# Shaping a nanobody against a SnoaL-like protein

The target is a SnoaL-like protein from Pseudonocardiaceae.

Target sequence: MVDPTRERPSASEVSDRIALRELVDSYAHVLDNRLQKQFGTLFCAEGRLVVPHPAGGDRPKLVFDGGDGWARAFALLAPFTATVHFVGNHLVSISGDDATGETYCLAHELYDHDGAGRMSVRCVRYTDTYLRVADKWFFHTRELTTAWISDQALIPSRPVPFRSV

Starting nanobody sequence: QVQLVESGGGLVQVGGSLRLSCVVSGSISSFLPIGWYRQAPGKRREMVADIIGDSIINYAGSVKGRFTISRDNAKKTSYLQMNNVKPEDTGVYYCRLDNPLAYWGQGTQVTVSS

Every structure and binding outcome here is a computational prediction, not an assay result.

## CDR2 and the target helix

Q: Nanobody Gly53 (numbered sequentially along the chain) sits in CDR2 and makes no lasting contact with the target. What does p.Gly53Leu do?

A: The replacement is computed to be favorable, and this design becomes the parent, the running best on which trials build. Leu53 rests against target Phe64 and the helix residues Arg72 and Leu76, probably covering nonpolar surface that glycine cannot reach.

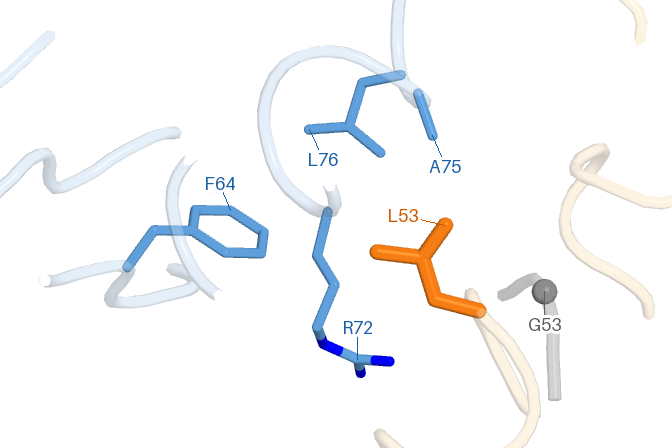
The p.Gly53Leu site, with the old residue in gray, the new one in orange, and target Phe64, Arg72, Ala75 and Leu76 in blue. Only one of the repeated predictions is pictured each time, with dashes for its possible hydrogen bonds; only those that persist from model to model count as bonds in the text.

## CDR3 and the contacts around target Arg59

Q: In CDR3, Asp98 lies against target Ala55, and Leu101 against target His113, Arg118 and Asp151. How do p.Asp98His and p.Leu101Arg fare together?

A: The pair comes out ahead in the prediction and is carried forward. His98 touches target Pro54 and Ala55 and hydrogen bonds to the Pro54 backbone, while nanobody Tyr103 gains a hydrogen bond to the backbone of target Asp114. Arg101 keeps leucine's neighbors, though it puts a positive charge near target Arg118. The added hydrogen bonds may outweigh that repulsion, but neither replacement can be credited alone.

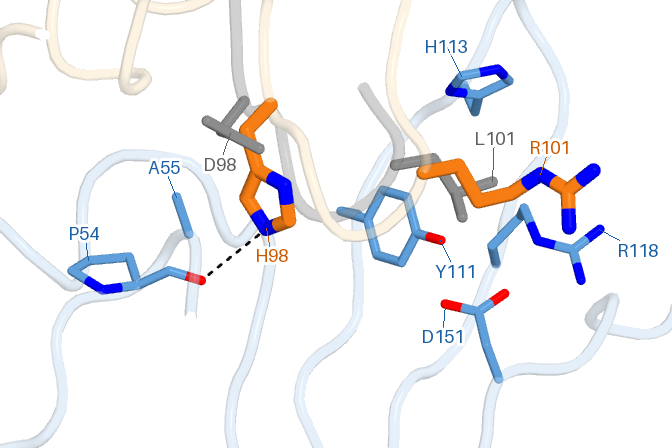
The p.Asp98His and p.Leu101Arg sites with target Pro54, Ala55, His113, Arg118 and Asp151.

Q: In CDR1, Ser29 grazes target Ala78 and Pro79, and Phe31 covers target Ala75 and Ala78. CDR2's Asp50 forms a salt bridge with target Arg59, while CDR3's Tyr103 hydrogen bonds to target His113 and the Asp114 backbone. What follows from p.Ser29Glu, p.Phe31Ser, p.Asp50Asn and p.Tyr103Ile?

A: Predicted affinity is far lower, and the parent stays. The variant cannot be placed reliably on the target. Removing a charge and two aromatic side chains plausibly weakens several parts of the interface at once.

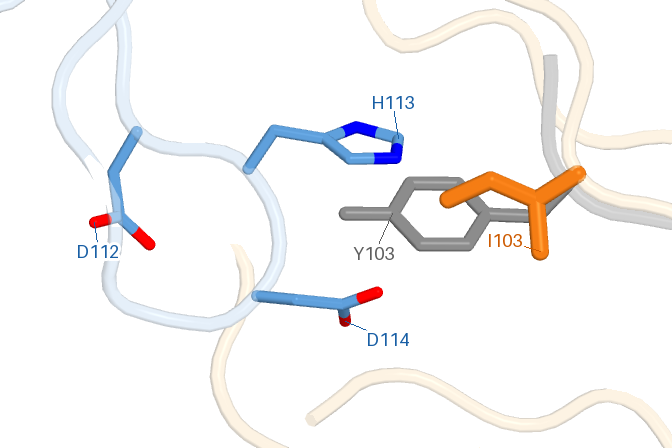
The p.Tyr103Ile replacement, overlaid on the parent's pose beside target Asp112, His113 and Asp114.

Q: Nanobody Asp50 and Asn58 both lean on target Arg59, the aspartate also pairing with its charge. What happens with p.Asp50Arg and p.Asn58Gln?

A: This design comes out far behind in the prediction and is dropped. No dependable binding arrangement emerges. An arginine at position 50 would face the target's arginine, so repulsion is a likely cause, although the glutamine may contribute.

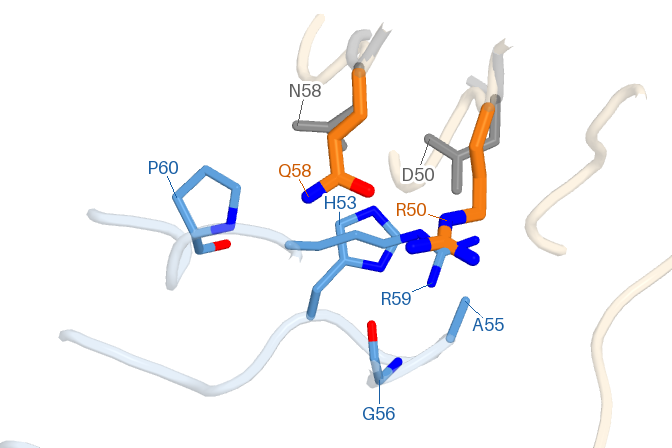
The p.Asp50Arg and p.Asn58Gln replacements, superimposed on the parent's pose near target His53, Arg59 and Pro60.

Q: CDR3's Asn99 touches target Tyr111 and hydrogen bonds to the backbone of target Asp112. What is the effect of p.Asn99Gly alone?

A: It is computed to be strongly unfavorable, so the parent is unchanged. Gly99 has no stable contact, nanobody His98 and Tyr103 lose their hydrogen bonds to the target backbone, and Arg101 slips off target Asp151. In this parent, asparagine seems to help hold the surrounding loop in place.

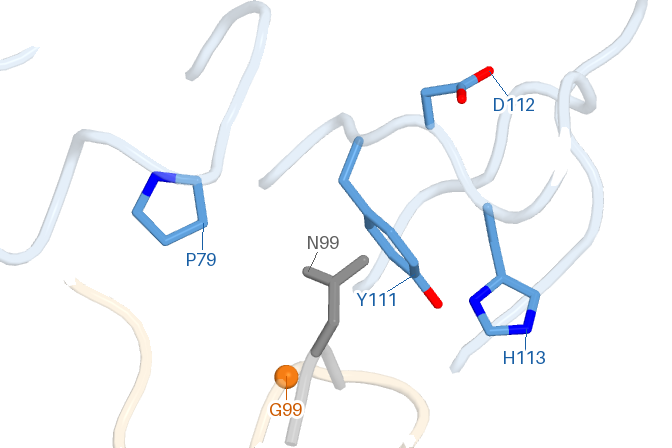
The p.Asn99Gly site with target Pro79, Tyr111, Asp112 and His113.

## CDR1 and its neighboring loops

Q: Nanobody Leu32 rests on target Pro79, Pro33 brushes target Pro54 and Ala55, Ser55 has no steady partner, and Asn99 meets target Tyr111 and Asp112. How does the combination of p.Leu32Val, p.Pro33Leu, p.Ser55Asp and p.Asn99Gly compare?

A: Predicted affinity is higher, and all four replacements enter the parent. Leu33 settles against target His53, Pro54 and Ala55, Asp55 forms a salt bridge with target Arg72, and nanobody Ser30 now reaches target Ala78 and Pro79. Val32 only skims the helix, Gly99 remains unengaged, and nanobody Leu53 and Ile56 give up some packing. The new contacts may compensate for the glycine, whose cost appears to depend on its surroundings.

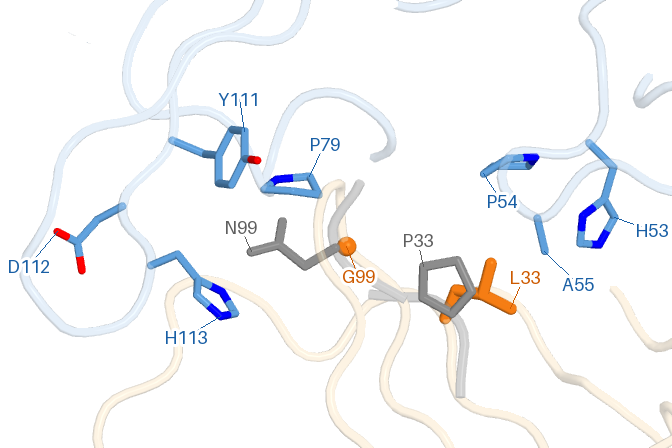
The p.Pro33Leu and p.Asn99Gly sites with target His53, Pro54, Ala55, Tyr111 and Asp112.

Q: Nanobody Ser30 touches target Ala78 and Pro79, and Asn58 hydrogen bonds to target His53. Nanobody Asp55 and Arg101 form salt bridges with target Arg72 and Asp151, respectively. What comes of p.Ser30Asp, p.Asp55Gly, p.Asn58Gln and p.Arg101Tyr?

A: The set falls far behind in the prediction and is discarded. Asp30 and Gly55 hold no steady contact, Gln58 makes only glancing ones, and Tyr101 lies against target His113. Losing the salt bridges and hydrogen bond together may explain the drop, but individual shares are unknown.

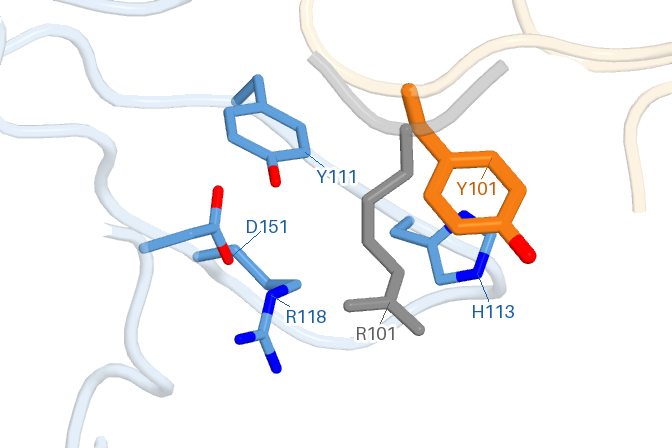
The p.Arg101Tyr site with target Tyr111, His113, Arg118 and Asp151.

## Around target His53 and Pro54

Q: CDR2's Ile52 nestles against target His53, Pro54 and Leu62. What does p.Ile52Thr change?

A: Predicted affinity is much lower, and isoleucine stays. Thr52 keeps target His53 and Leu62 but misses Pro54. Some packing appears elsewhere, yet nanobody Ser30 loses its contacts and framework Tyr37 loses its hydrogen bond to target Arg59. A smaller, polar side chain probably suits this largely nonpolar patch poorly.

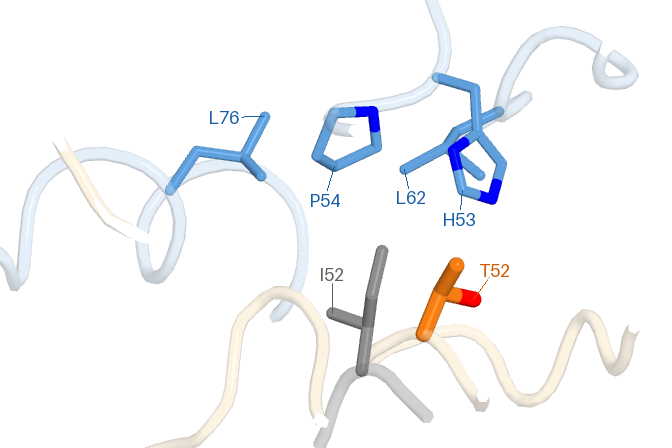
The p.Ile52Thr site with target His53, Pro54, Leu62 and Leu76.

Q: Nanobody Asp50 pairs with target Arg59, Leu53 touches target Arg72, Pro100 sits against target Phe80 and Tyr111, and Tyr103 hydrogen bonds to target His113. How do p.Asp50Asn, p.Leu53Tyr, p.Pro100Gln and p.Tyr103Arg fare?

A: Together they are computed to be strongly unfavorable, and none is kept. The modelled complex is too uncertain to show new contacts. Neutralizing the aspartate and taking proline away from an aromatic patch are both plausible causes.

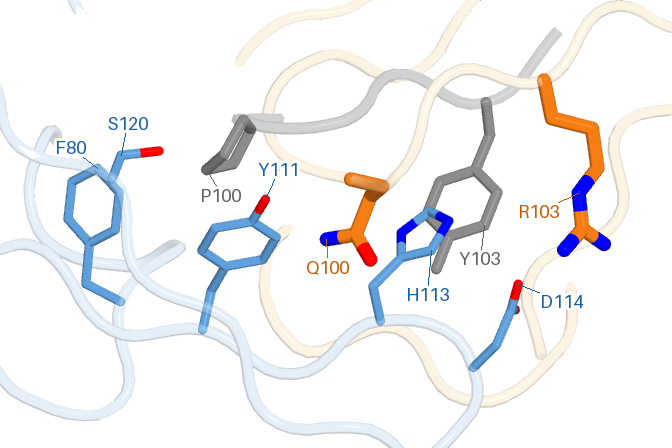
The p.Pro100Gln and p.Tyr103Arg replacements, laid over the parent's pose near target Phe80, Tyr111, His113 and Asp114.

Q: Nanobody Leu33 covers target His53, Pro54 and Ala55, while Asp50 holds target Arg59. What do p.Leu33Val and p.Asp50Thr do?

A: The variant lands far behind in the prediction, leaving the parent in place. The nanobody sits differently, with Val33 on target Ala75 and Ala78 and Thr50 without a stable partner. This suggests that one or both original residues help set its orientation.

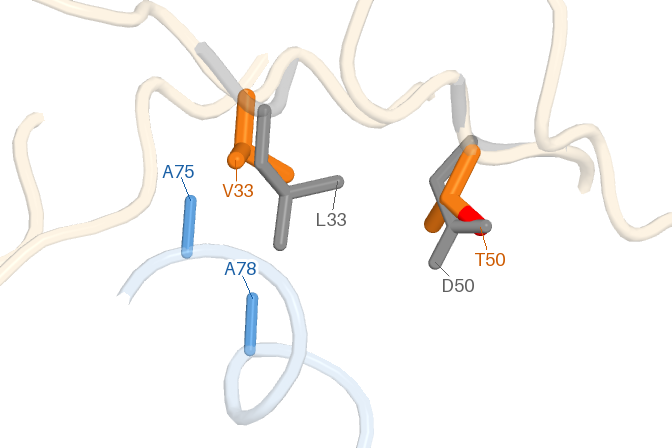
The p.Leu33Val and p.Asp50Thr sites with target Ala75 and Ala78, the parent overlaid on the new pose.

Q: In CDR2, Ile52 contacts target His53, Pro54 and Leu62, Leu53 meets target Arg72, and Asp54 has no regular contact. CDR3's His98 rests on target Pro54. What results from p.Ile52Thr, p.Leu53Ile, p.Asp54Gly and p.His98Asp?

A: Predicted affinity is lower, and the parent is retained. Thr52 and Asp98 only brush the target, and nanobody Tyr37 and Asn58 lose hydrogen bonds. However, Ile53 lies against target Ala75 and Leu76, and the Gly54 backbone hydrogen bonds to target Arg72. These gains may be why the setback is milder than with threonine alone.

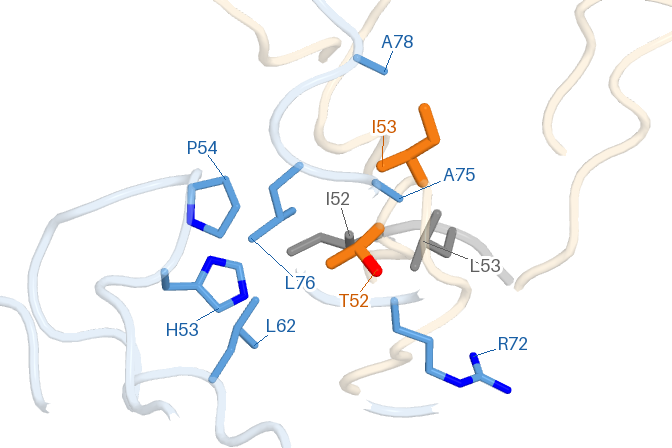
The p.Ile52Thr and p.Leu53Ile sites with target His53, Pro54, Leu62, Arg72, Ala75 and Leu76.

## The salt bridges

Q: Nanobody Val32 skims the target helix, Asp50 pairs with target Arg59, and Leu53 and Asp55 both engage target Arg72. What happens with p.Val32Phe, p.Asp50Trp, p.Leu53Asp and p.Asp55Gln?

A: The combination is computed to be highly unfavorable and is set aside. It yields no trustworthy pose. Both target arginines lose their existing acidic partners, and the bulky new rings may crowd the interface.

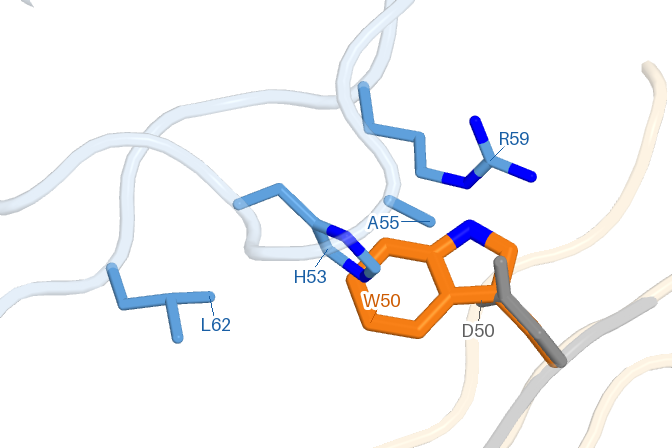
The p.Asp50Trp replacement, placed on the parent's pose beside target His53, Ala55, Arg59 and Leu62.

Q: CDR3's Arg101 touches target Tyr111, His113 and the like-charged Arg118, and forms a salt bridge with target Asp151. How does p.Arg101Pro compare?

A: Predicted affinity is about the same, and the parent keeps arginine. Pro101 still contacts target Tyr111 and His113, though nanobody Tyr103 loses its hydrogen bond to that histidine. Relief from charge repulsion may balance the lost polar contacts.

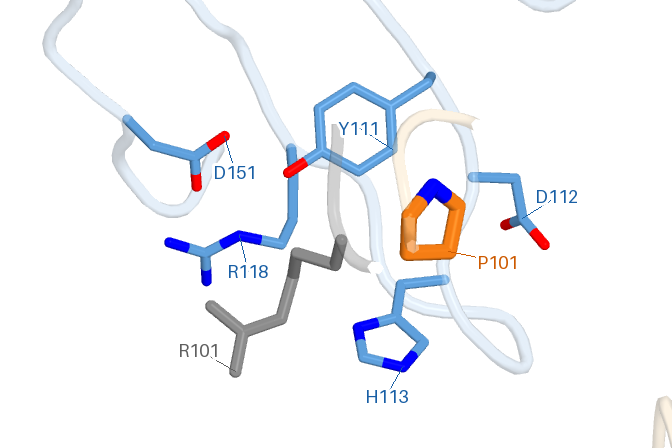
The p.Arg101Pro site with target Tyr111, His113, Arg118 and Asp151.

## Nanobody positions 33 and 52

Q: CDR1's Leu33 lies across target His53, Pro54 and Ala55. What does p.Leu33Thr do?

A: It comes out behind in the prediction, so leucine remains. Thr33 makes only faint contact with target Pro54. Gains elsewhere, including a hydrogen bond from nanobody Asp50 to target His53, apparently cannot replace leucine's longer, nonpolar reach.

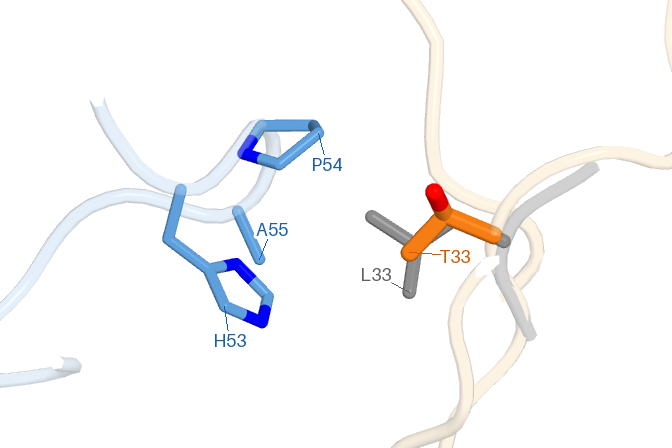
The p.Leu33Thr site with target His53, Pro54 and Ala55.

Q: Nanobody Ile52 still sits against target His53, Pro54 and Leu62. What is the effect of p.Ile52Leu?

A: The replacement is computed to be favorable and joins the parent. Leu52 keeps those neighbors and also reaches target Leu76. Nearby contacts shift: nanobody Ile56 gains target Leu62, Leu33 leaves target Pro54, and Asn58 trades its hydrogen bond to target His53 for packing against target Arg59. Leucine is the same size as isoleucine but branches farther out, which likely fits this patch better.

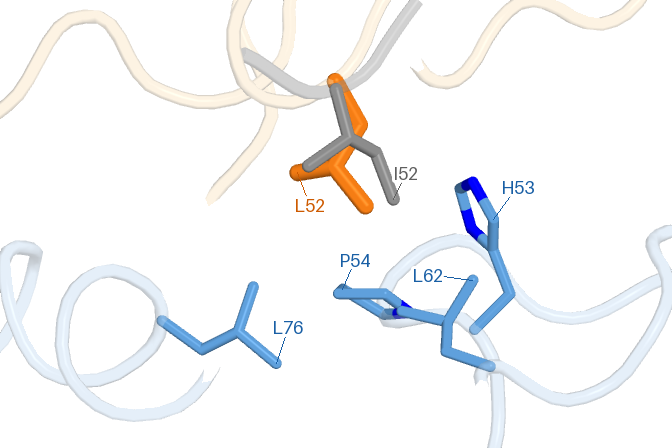
The p.Ile52Leu site with target His53, Pro54, Leu62 and Leu76.

Q: Nanobody Leu52 spans target His53, Pro54, Leu62 and Leu76. How does p.Leu52Val fare?

A: Predicted affinity is lower, and leucine is kept. Val52 reaches only target His53, although neighboring nanobody residues recover some earlier contacts. Being nonpolar seems insufficient here without the length to span the patch.

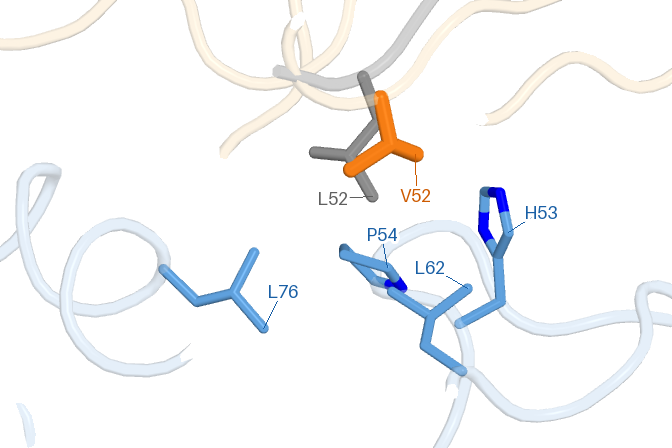
The p.Leu52Val site with target His53, Pro54, Leu62 and Leu76.

## The whole interface

The best design carries p.Leu32Val, p.Pro33Leu, p.Ile52Leu, p.Gly53Leu, p.Ser55Asp, p.Asp98His, p.Asn99Gly and p.Leu101Arg. Its predicted affinity is far higher than the starting nanobody's, and its interface is modelled with confidence.

Final sequence: QVQLVESGGGLVQVGGSLRLSCVVSGSISSFVLIGWYRQAPGKRREMVADILLDDIINYAGSVKGRFTISRDNAKKTSYLQMNNVKPEDTGVYYCRLHGPRAYWGQGTQVTVSS

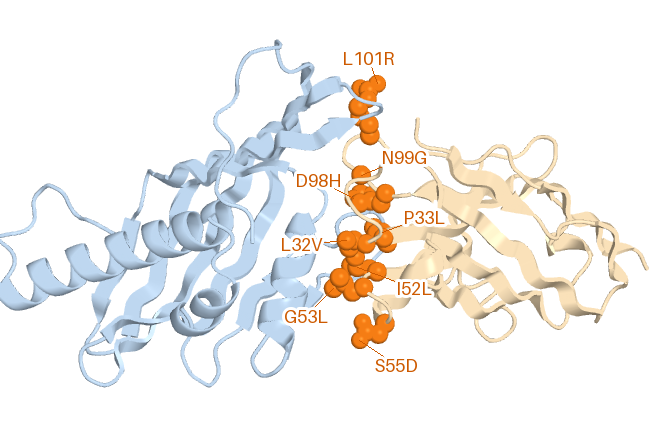
The final complex, with the target in pale blue, the nanobody in pale orange and the side chains that differ from the start as orange spheres.

Against this target, the predictions favor nonpolar side chains with enough reach at nanobody positions 33, 52 and 53, each supported by a single-replacement trial. Leu33 covers target His53 and Ala55, Leu52 stretches from that loop to target Leu62 and Leu76, and Leu53 meets target Phe64 and Arg72.

Beside this patch, they favor Asp50 and Asp55 opposite target Arg59 and Arg72. Every variant lacking Asp50 comes out far behind in the prediction, though neither aspartate is ever changed alone. In CDR3, the favored design has His98 hydrogen bonding to the target Pro54 backbone, Pro100 against target Phe80 and Tyr111, and aromatic Tyr103 beside target His113 and Asp114. Position 101 accepts arginine or proline about equally.

The predictions argue against short or polar side chains at nanobody positions 33 and 52, against giving up the negative charge at 50, and against introducing glycine at 99 on its own.